Supplementary Note: Sequence Edits in a Nanobody Directed at an AfsA-Related Hotdog Domain

The target is an AfsA-related hotdog domain-containing protein from Streptomyces buecherae; the sequence used may be one domain of it. Every structure and every outcome below is a computed prediction, and none has been tested at the bench.

Target sequence: MVVSEPAEAAPYGRFVTQLLASTYHRVFAAEGGDHLSGMLLLEAMRQTALLAAGRTYGLTPSRATMATSRVLFRARAEPGLPLTCTAVPGPLGRDAPQRPSVPVTVTLTQYGRRVAEATSTVLQDF

Starting nanobody sequence: DVQLQASGGGSVQAGGSLRLSCVASQNIAGINSVGWYRQVPGSQRERVALIIQKSTFYAGSVEGRFTISRDNAKNSIYLQMNNLKPEDSAVYYCRAGRYNDYWGQGTQVTVSS

Predicted starting complex, target first:
């Protein structure tokens, strides 16, 4: 788990996590660890989206998968500075007639500057 | 912690019906997701039916034959199983999801030819 427990922000269904500095790994560090890797940022967004959909709809996290449709990296994330993940789940829908789906928008920011954005869909399998 | 107690399993002939019940130890009115899963030995536990908010979702193999329902006043989740087939034989587990997953202990359903 590379993000904190989510905090729900007003008015509804907006979930905020923080990247845990203690979870920094050399495997996820870009080229010697002088900036945060894209893989770490993707994992933070993934975990935050799953937490948001799970908290909103009571999905089974171990049985959910994520279909990421689009990710944009807007700036380099600075290591050692706070990184905030914000996820907004959309309405419960259906990927197929009997498979639940939840669209989730995720934004990563540092001090208000957008680092990355993702639009993804959380699918409840099994 | 929410404790779930499943019951209503048993043996029936193919074409028969059973109604499974799952009673929660606490009020479940605020729980957005409840469901029934099943497992045969050697396989992973699979989804049978879910209620998420007001929407229902069924496995294709049971659609049209099984109906999930909940009664919040009785803290209960039900699965009505009609036109049972031998391939429906399994241990059936109820689930309630909030911040954590809560699972019942399971109830055996056996359908003979």
């Amino acid at each position: 788990m590379v993000v904190s427990e989510p905090a729900e922000a007003a008015p509804y269904g907006r979930f905020v996590t923080q990247l845990l500095a203690s979870t920094y790994h050399r495997v996820f560090a870009a080229e010697g660890g002088d900036h945060l890797s894209g893989m770490l940022l993707l994992e933070a967004m993934r975990q935050t989206a799953l937490l948001a959909a799970g908290r909103t709809y009571g999905l089974t996290p171990s049985r959910a998968t994520m279909a990421t449709s689009r990710v944009l990296f807007r700036a380099r994330a600075e290591p050692g500075l706070p990184l905030t993940c914000t996820a907004v789940p959309g309405p419960l829908g259906r990927d197929a007639p009997q498979r639940p789906s939840v669209p989730v928008t995720v934004t990563l920011t540092q001090y208000g500057r957008r680092v990355a954005e993702a639009t993804s869909t959380v699918l409840q399998d099994f | 912690d929410v404790q779930l107690q499943a019951s209503g399993g048993g043996s029936v002939q193919a074409g028969g019906s059973l109604r499974l019940s799952c009673v929660a130890s606490q009020n479940i009115a605020g729980i957005n997701s409840v469901g029934w899963y099943r497992q045969v030995p050697g396989s992973q536990r699979e989804r049978v039916a879910l209620i998420i908010q007001k929407s229902t979702f069924y496995a294709g193999s049971v659609e049209g034959r099984f109906t999930i329902s909940r009664d919040n006043a009785k803290n209960s989740i039900y699965l009505q199983m009609n036109n049972l087939k031998p391939e429906d034989s399994a241990v059936y587990y109820c689930r309630a999801g909030r911040y954590n997953d809560y699972w019942g202990q399971g109830t055996q359903v056996t359908v003979s030819s």

Residues are numbered sequentially along each chain, not by an antibody scheme. In the starting design, all three CDRs and part of the framework meet the target. In CDR1, Asn32 and Ser33 hydrogen-bond to the backbone of target Thr56 and Gly58. In CDR2, Ile52 and Phe57 cover a largely nonpolar patch that includes target Leu92 and Pro100, while Gln53 rests on target Tyr57. In CDR3, Arg95 reaches target Gly58 and Thr60, and Tyr99 lies against target Arg55. Framework Arg47 contacts target Gln98 and Phe126. Each variant below is compared with the incumbent, the best design so far.

Variant 1. The edit is Q53G, in CDR2. Gln53 packs against the ring of target Tyr57. The variant is far less likely to bind, by the model, and the incumbent stays. No reliable placement emerges for Gly53, so its contacts cannot be described. A likely reason is that glycine has no side chain with which to cover Tyr57.

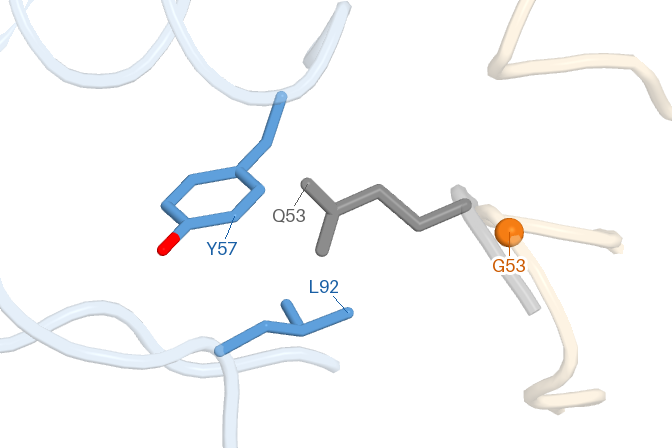
Close-up of Q53G with target Tyr57 and Leu92; the old side chain is gray, the new one orange and the target's residues blue. Throughout, dashed lines are the polar contacts of just the one model drawn; the text goes by what most predictions agree on, which may be fewer bonds.

Variant 2. Two edits are combined: T56R in CDR2 and R95L in CDR3. The backbone of Thr56 hydrogen-bonds to target Arg94, while the Arg95 side chain hydrogen-bonds to Thr60 and to the backbone of Gly58. The pair ranks level with the incumbent, which is retained. Arg56 keeps the backbone hydrogen bond, as expected of a contact that does not use the side chain. Leu95 makes no lasting contact, and Phe57 loses its packing on Leu92. The contacts do not explain why these losses carry no predicted cost.

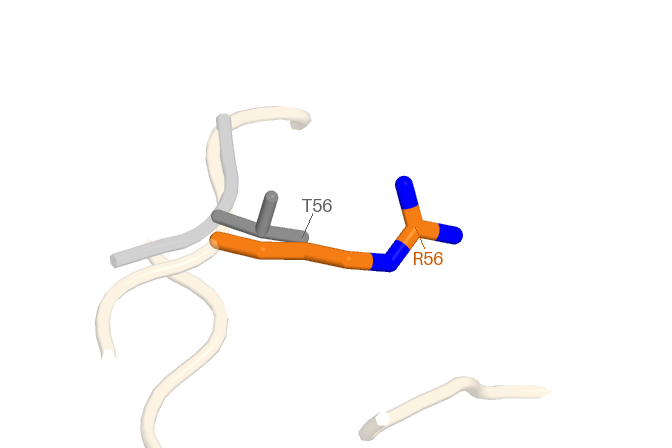
Close-up of T56R, with no target residue close enough to be drawn.

Variant 3. The edits are Q53F in CDR2 and Y99Q in CDR3. Gln53 packs on target Tyr57, and Tyr99 on target Arg55. Together they are predicted to weaken binding greatly, so neither is kept. The model settles on no dependable arrangement for either new residue. Exchanging Tyr99 for glutamine removes an aromatic surface from Arg55, which may contribute, but the two edits cannot be separated.

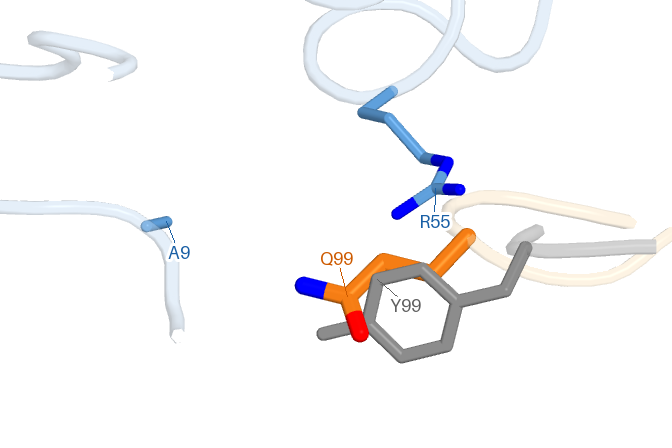
Close-up of Y99Q with target Ala9 and Arg55.

Variant 4. The single edit is R95N, in CDR3. Arg95 hydrogen-bonds to target Thr60 and to the backbone of Gly58. This variant ranks worse, and the incumbent stands. Asn95 holds no steady contact. Nearby, binder Arg47 trades the backbone of Gln98 for that of Asp125, packs on Gln124 and comes close to the like-charged Arg63. Losing the arginine's hydrogen bonds may matter, yet R95L loses them too, alongside T56R, without a predicted penalty; the contacts leave that difference open.

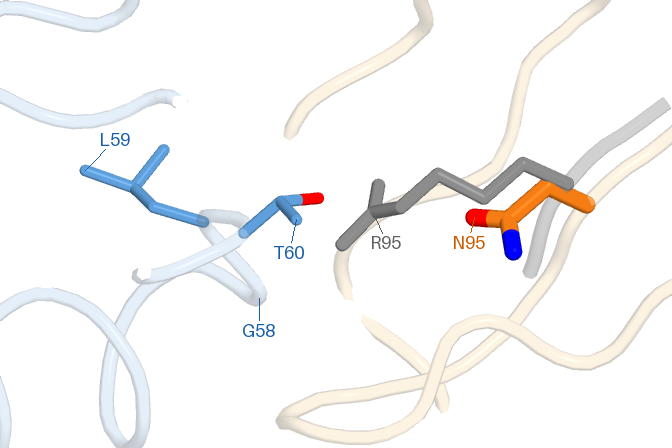
Close-up of R95N with target Gly58, Leu59 and Thr60.

Variant 5. S33I in CDR1 is paired with N100Y in CDR3. Ser33 packs on target Gly58 and hydrogen-bonds to its backbone; Asn100 has no steady contact. By the model, the pair is less likely to bind, and the incumbent is unchanged. Neither new residue is placed with confidence. Isoleucine cannot replace the serine's hydrogen bond, which may be part of the cause, though N100Y could equally contribute.

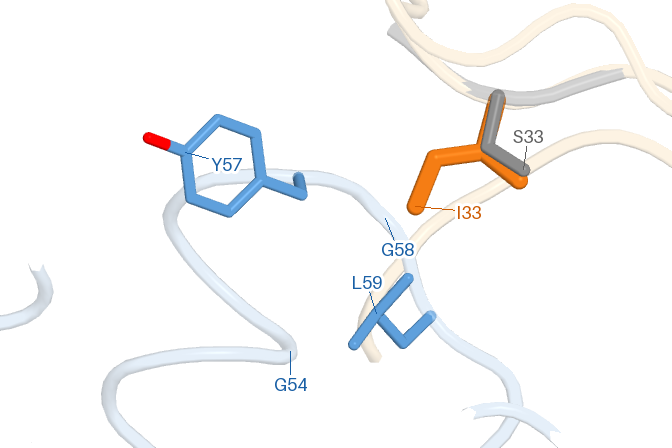
Close-up of S33I, laid onto the earlier design's pose, with target Gly54, Tyr57, Gly58 and Leu59.

Variant 6. Two CDR3 edits are made, G97N and Y99F. Gly97 only grazes target Gly58, and Tyr99 packs on target Arg55. The result is essentially a tie, and the incumbent is retained. Asn97 now packs on Gly58, while Phe99 still lies on Arg55. That retained contact suggests the tyrosine's hydroxyl adds little here. Elsewhere, Leu50 gains contact with Phe126, Tyr37 leaves Arg63, and Arg47 shifts from the backbone of Gln98 to that of Asp125.

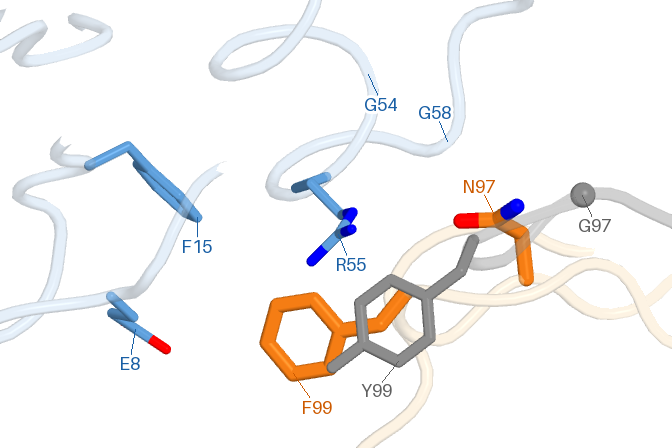
Close-up of Y99F and G97N with target Glu8, Phe15, Gly54, Arg55 and Gly58.

Variant 7. N32Y in CDR1 is joined by Y58G in CDR2. Asn32 packs on target Tyr57 and hydrogen-bonds to the backbone of Thr56, while the backbone of Tyr58 hydrogen-bonds to target Gln98. The combination ranks far worse and is dropped. The new contacts cannot be read reliably. Tyrosine is much bulkier than asparagine and may fit poorly at position 32, but Y58G is an equally possible source of the loss.

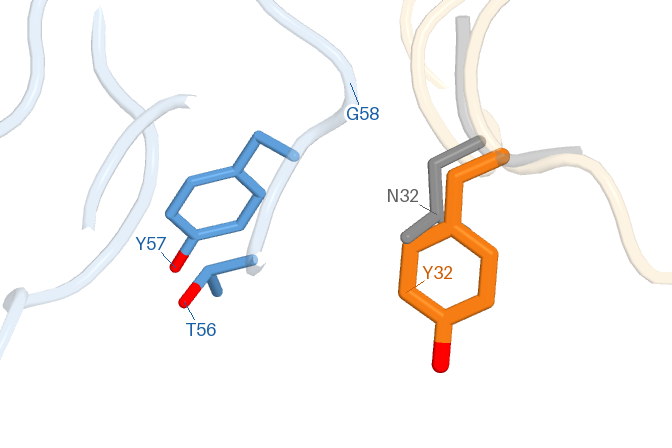
Close-up of N32Y with target Thr56, Tyr57 and Gly58.

Variant 8. The edits are S33I in CDR1 and Q53G in CDR2. Ser33 hydrogen-bonds to the backbone of target Gly58 and packs on that residue; Gln53 covers target Tyr57. Binding is predicted to weaken greatly, and the incumbent remains. Again no trustworthy interface is produced. The drop matches that of Q53G alone in size, so the missing side chain at position 53 may account for much of it.

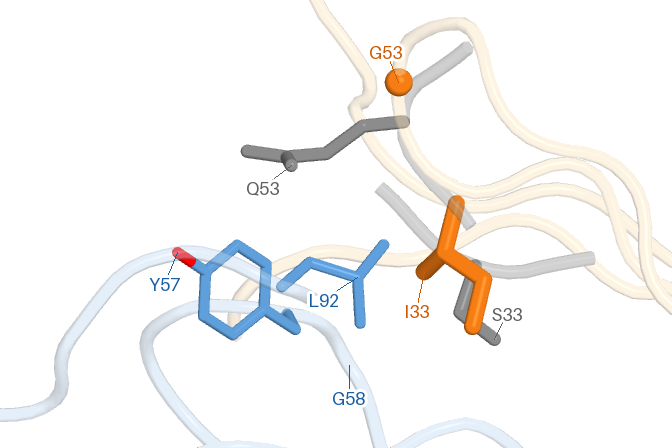
Close-up of S33I and Q53G with target Tyr57, Gly58 and Leu92.

Variant 9. The edit is Y99G, in CDR3. Tyr99 packs on target Arg55. The variant is predicted to strengthen binding and becomes the new incumbent, so Gly99 is carried forward. Gly99 makes only slight contact with target Gly54 and Arg55. The contacts alone do not explain the gain; one possibility is that removing a bulky side chain relieves crowding near the target's backbone.

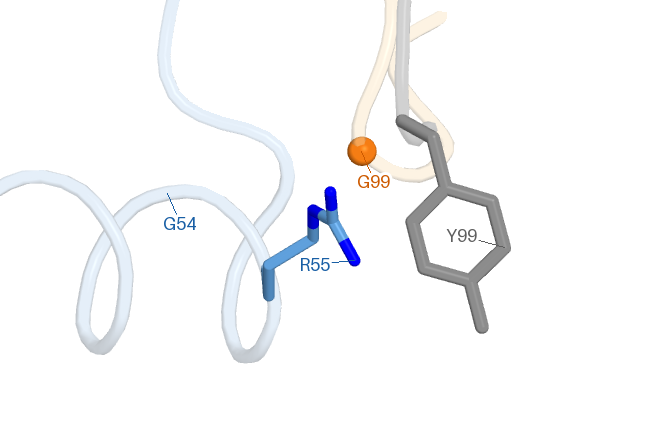
Close-up of Y99G with target Gly54 and Arg55.

Variant 10. N32P in CDR1 and Y58F in CDR2 are made together. Asn32 packs on target Tyr57 and hydrogen-bonds to the backbone of Thr56; the backbone of Tyr58 hydrogen-bonds to target Gln98. The pair ranks better, and both edits enter the incumbent. Pro32 gives up the side-chain hydrogen bond but packs on both Thr56 and Tyr57, while Phe58 keeps its backbone bond. Compact nonpolar contact at position 32 may help, though the edits are not separated.

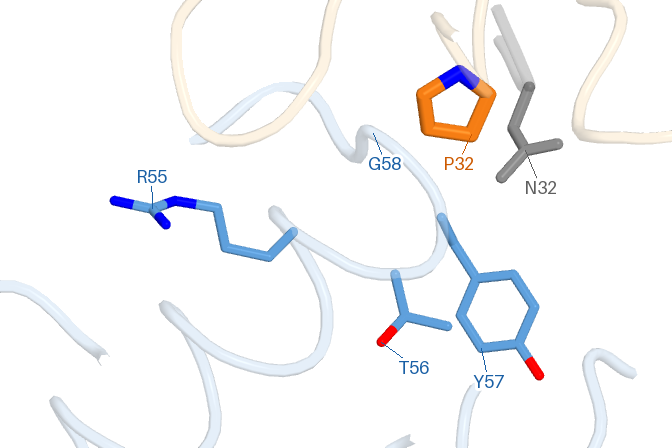
Close-up of N32P with target Arg55, Thr56, Tyr57 and Gly58.

Variant 11. F58Y, which restores the earlier tyrosine in CDR2, is combined with G97S in CDR3. The backbone of Phe58 bonds to target Gln98, and Gly97 just brushes target Gly58. There is no meaningful change in rank, and the incumbent keeps Phe58 and Gly97. Tyr58 makes the same backbone bond. Ser97 packs on Gly58 and hydrogen-bonds to its backbone, but Ser33, Tyr37 and Arg95 each lose a hydrogen bond, which may offset the gain.

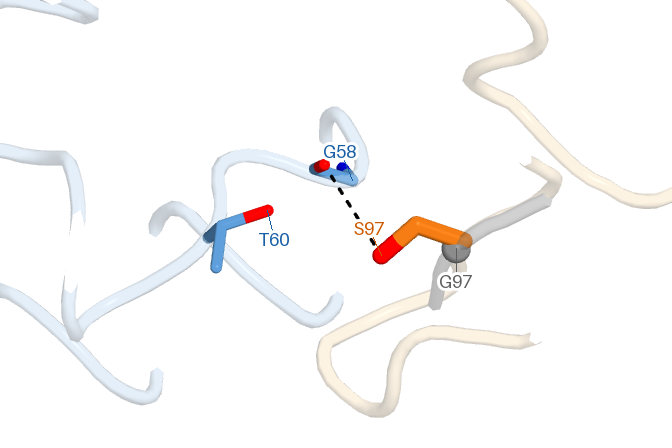
Close-up of G97S with target Gly58 and Thr60.

Variant 12. The edits are Q53R in CDR2 and G97S in CDR3. Gln53 packs on target Tyr57, and Gly97 has only marginal contact with target Gly58. By the model, this variant is more likely to bind, and both edits are carried forward. Arg53 still packs on Tyr57 and adds a hydrogen bond to the backbone of Thr56; Ser97 bonds to the backbone of Gly58. Arginine's longer, polar side chain plausibly helps, since G97S with F58Y brings no gain, but this is not proof.

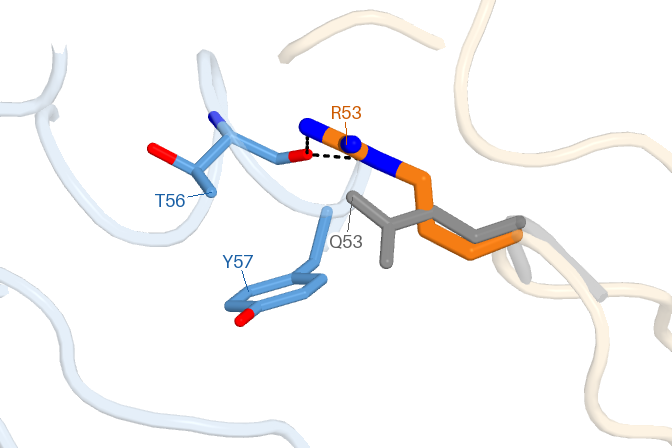
Close-up of Q53R with target Thr56 and Tyr57.

Variant 13. I52Q in CDR2 accompanies R95K in CDR3. Ile52 packs on target Tyr57, Leu92 and Pro100, while Arg95 hydrogen-bonds to target Thr60. Together the edits rank far worse, and the incumbent is kept. Neither new residue has a dependable placement. Putting a polar glutamine against a largely nonpolar patch is a likely contributor, although R95K may also play a part.

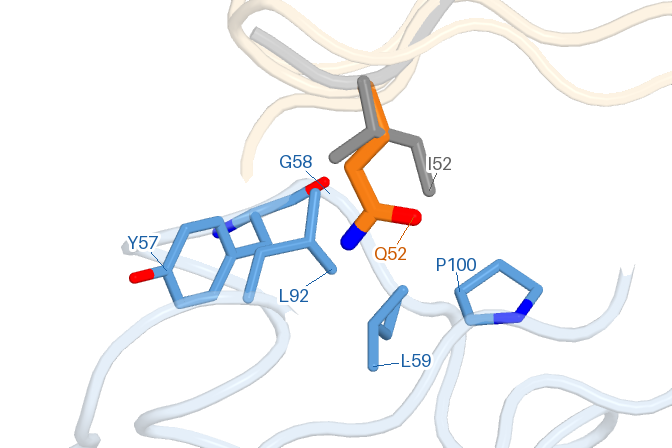
Close-up of I52Q, laid onto the earlier design's pose, with target Tyr57, Gly58, Leu59, Leu92 and Pro100.

Variant 14. The single edit is P32M, in CDR1. Pro32 packs on target Thr56 and Tyr57. Predicted binding weakens greatly, and Pro32 stays. Met32 retains Tyr57 but loses Thr56, and binder Asp101 loses its contacts with Thr60. Methionine is also nonpolar, so polarity is not the issue; its longer, more flexible side chain may suit this spot less well.

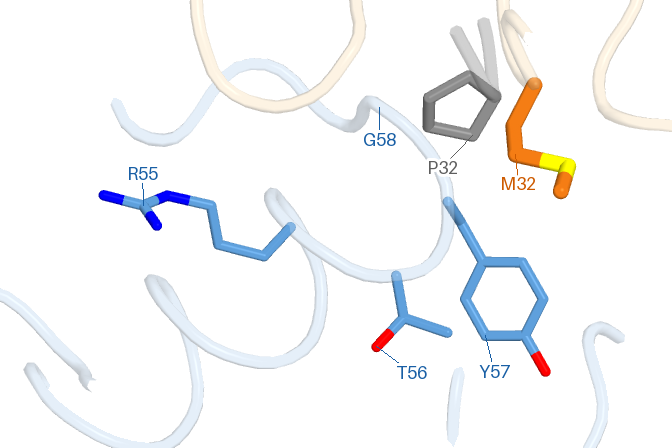
Close-up of P32M with target Arg55, Thr56, Tyr57 and Gly58.

Variant 15. F57I in CDR2 is paired with G99L in CDR3. Phe57 packs on target Leu92, Arg94, Gln98, Arg99 and Pro100, and Gly99 shares a backbone-to-backbone hydrogen bond with target Gly54. The pair is far less likely to bind, by the model, so the incumbent holds. Ile57 reaches only Arg94 and Pro100. Leu99 packs on Leu51, Gly54, Arg55 and Pro61, but its backbone bond is gone. A smaller, non-aromatic residue at 57 and a bulkier one at 99 may both contribute.

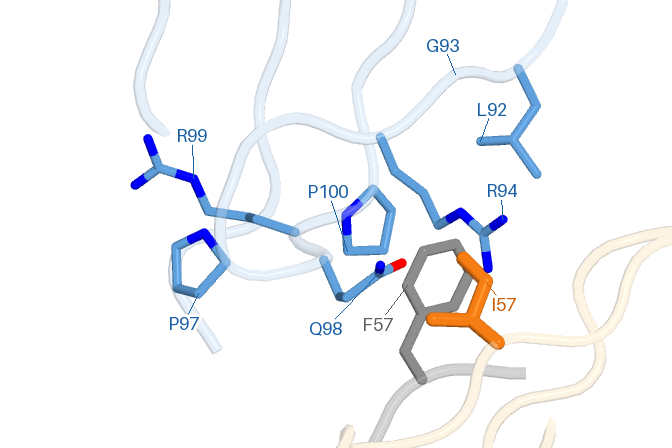
Close-up of F57I with target Leu92, Gly93, Arg94, Pro97, Gln98, Arg99 and Pro100.

Variant 16. The edits are S33L in CDR1 and L50A in CDR2. In the incumbent, Ser33 packs on target Gly58 but no longer hydrogen-bonds to it, and Leu50 barely meets target Gln124. This pair is predicted to strengthen binding and is adopted in full. Leu33 still packs on Gly58, Ala50 now packs on Phe126, and Tyr37 joins it there. Added nonpolar contact around Phe126 may help, with credit shared between the edits.

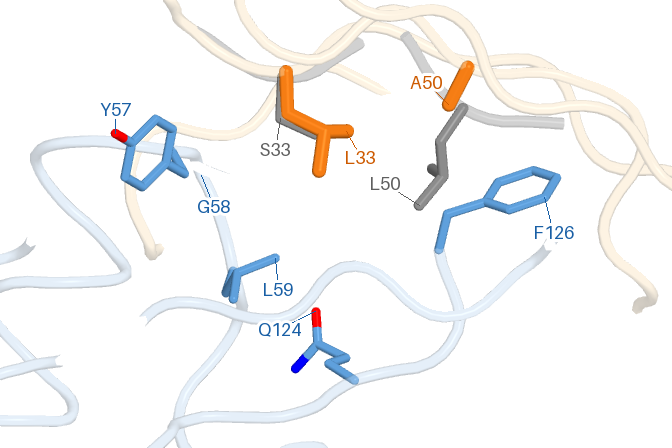
Close-up of S33L and L50A with target Tyr57, Gly58, Leu59, Gln124 and Phe126.

Variant 17. The edit is G99A, in CDR3. Gly99 shares a backbone hydrogen bond with target Gly54. The variant ranks worse, and Gly99 is retained. Ala99 keeps that bond and packs on Gly54, while Asp101 loses its packing on Thr60. Even one added methyl group may be too much at this close approach.

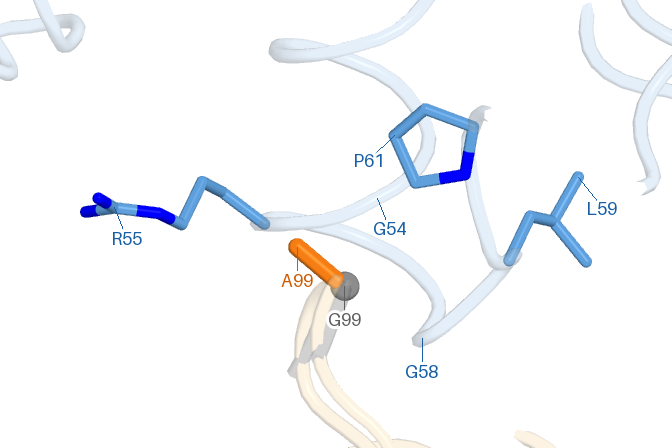
Close-up of G99A with target Gly54, Arg55, Gly58, Leu59 and Pro61.

The best design is therefore the incumbent from variant 16, which ranks far better than the start. It carries N32P, S33L, L50A, Q53R, Y58F, G97S and Y99G. In its final model, Arg47 also forms a salt bridge with target Asp125.

Final nanobody sequence: DVQLQASGGGSVQAGGSLRLSCVASQNIAGIPLVGWYRQVPGSQRERVAAIIRKSTFFAGSVEGRFTISRDNAKNSIYLQMNNLKPEDSAVYYCRASRGNDYWGQGTQVTVSS

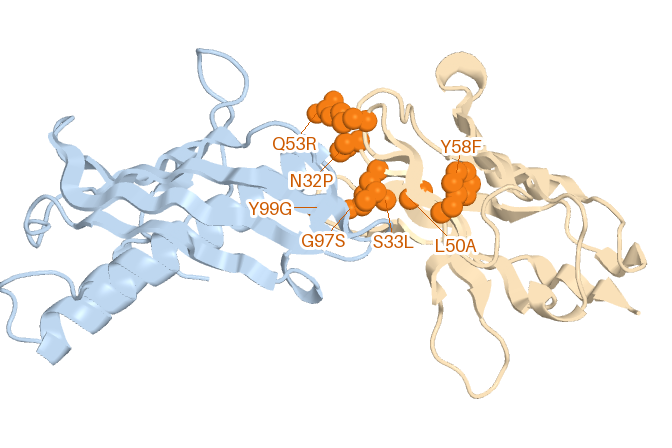
The whole final complex, with the target pale blue, the binder pale orange and the side chains that differ from the start as orange spheres.

What this target wants from a binder, as far as the predictions go, is close contact with the exposed backbone from Gly54 to Thr60, together with nonpolar cover over Leu92, Pro100 and Phe126. Position 53 favors a side chain that can lie on Tyr57 and also hydrogen-bond, as arginine does; glycine is best avoided. Position 32 favors compact proline over methionine, and position 99 favors glycine over even alanine. Positions 52 and 57 appear to suit a nonpolar and an aromatic residue, respectively, but their replacements were tried only alongside other edits.

Other lessons are looser. Serine at 97 gives a hydrogen bond to Gly58, yet its separate value is unproven. Leucine at 33 and alanine at 50 are favored as a pair, while isoleucine at 33 appears only in losing combinations. Arginine at 95 is the safer choice over asparagine, although leucine there, combined with T56R, costs nothing in the predictions. At positions 56 and 58 the target contact comes from the binder's backbone, so the side chain may have more freedom, though Y58G appears in a poor pair. Across the interface, the predictions favor filling the nonpolar patch and keeping side chains small where the chains run closest.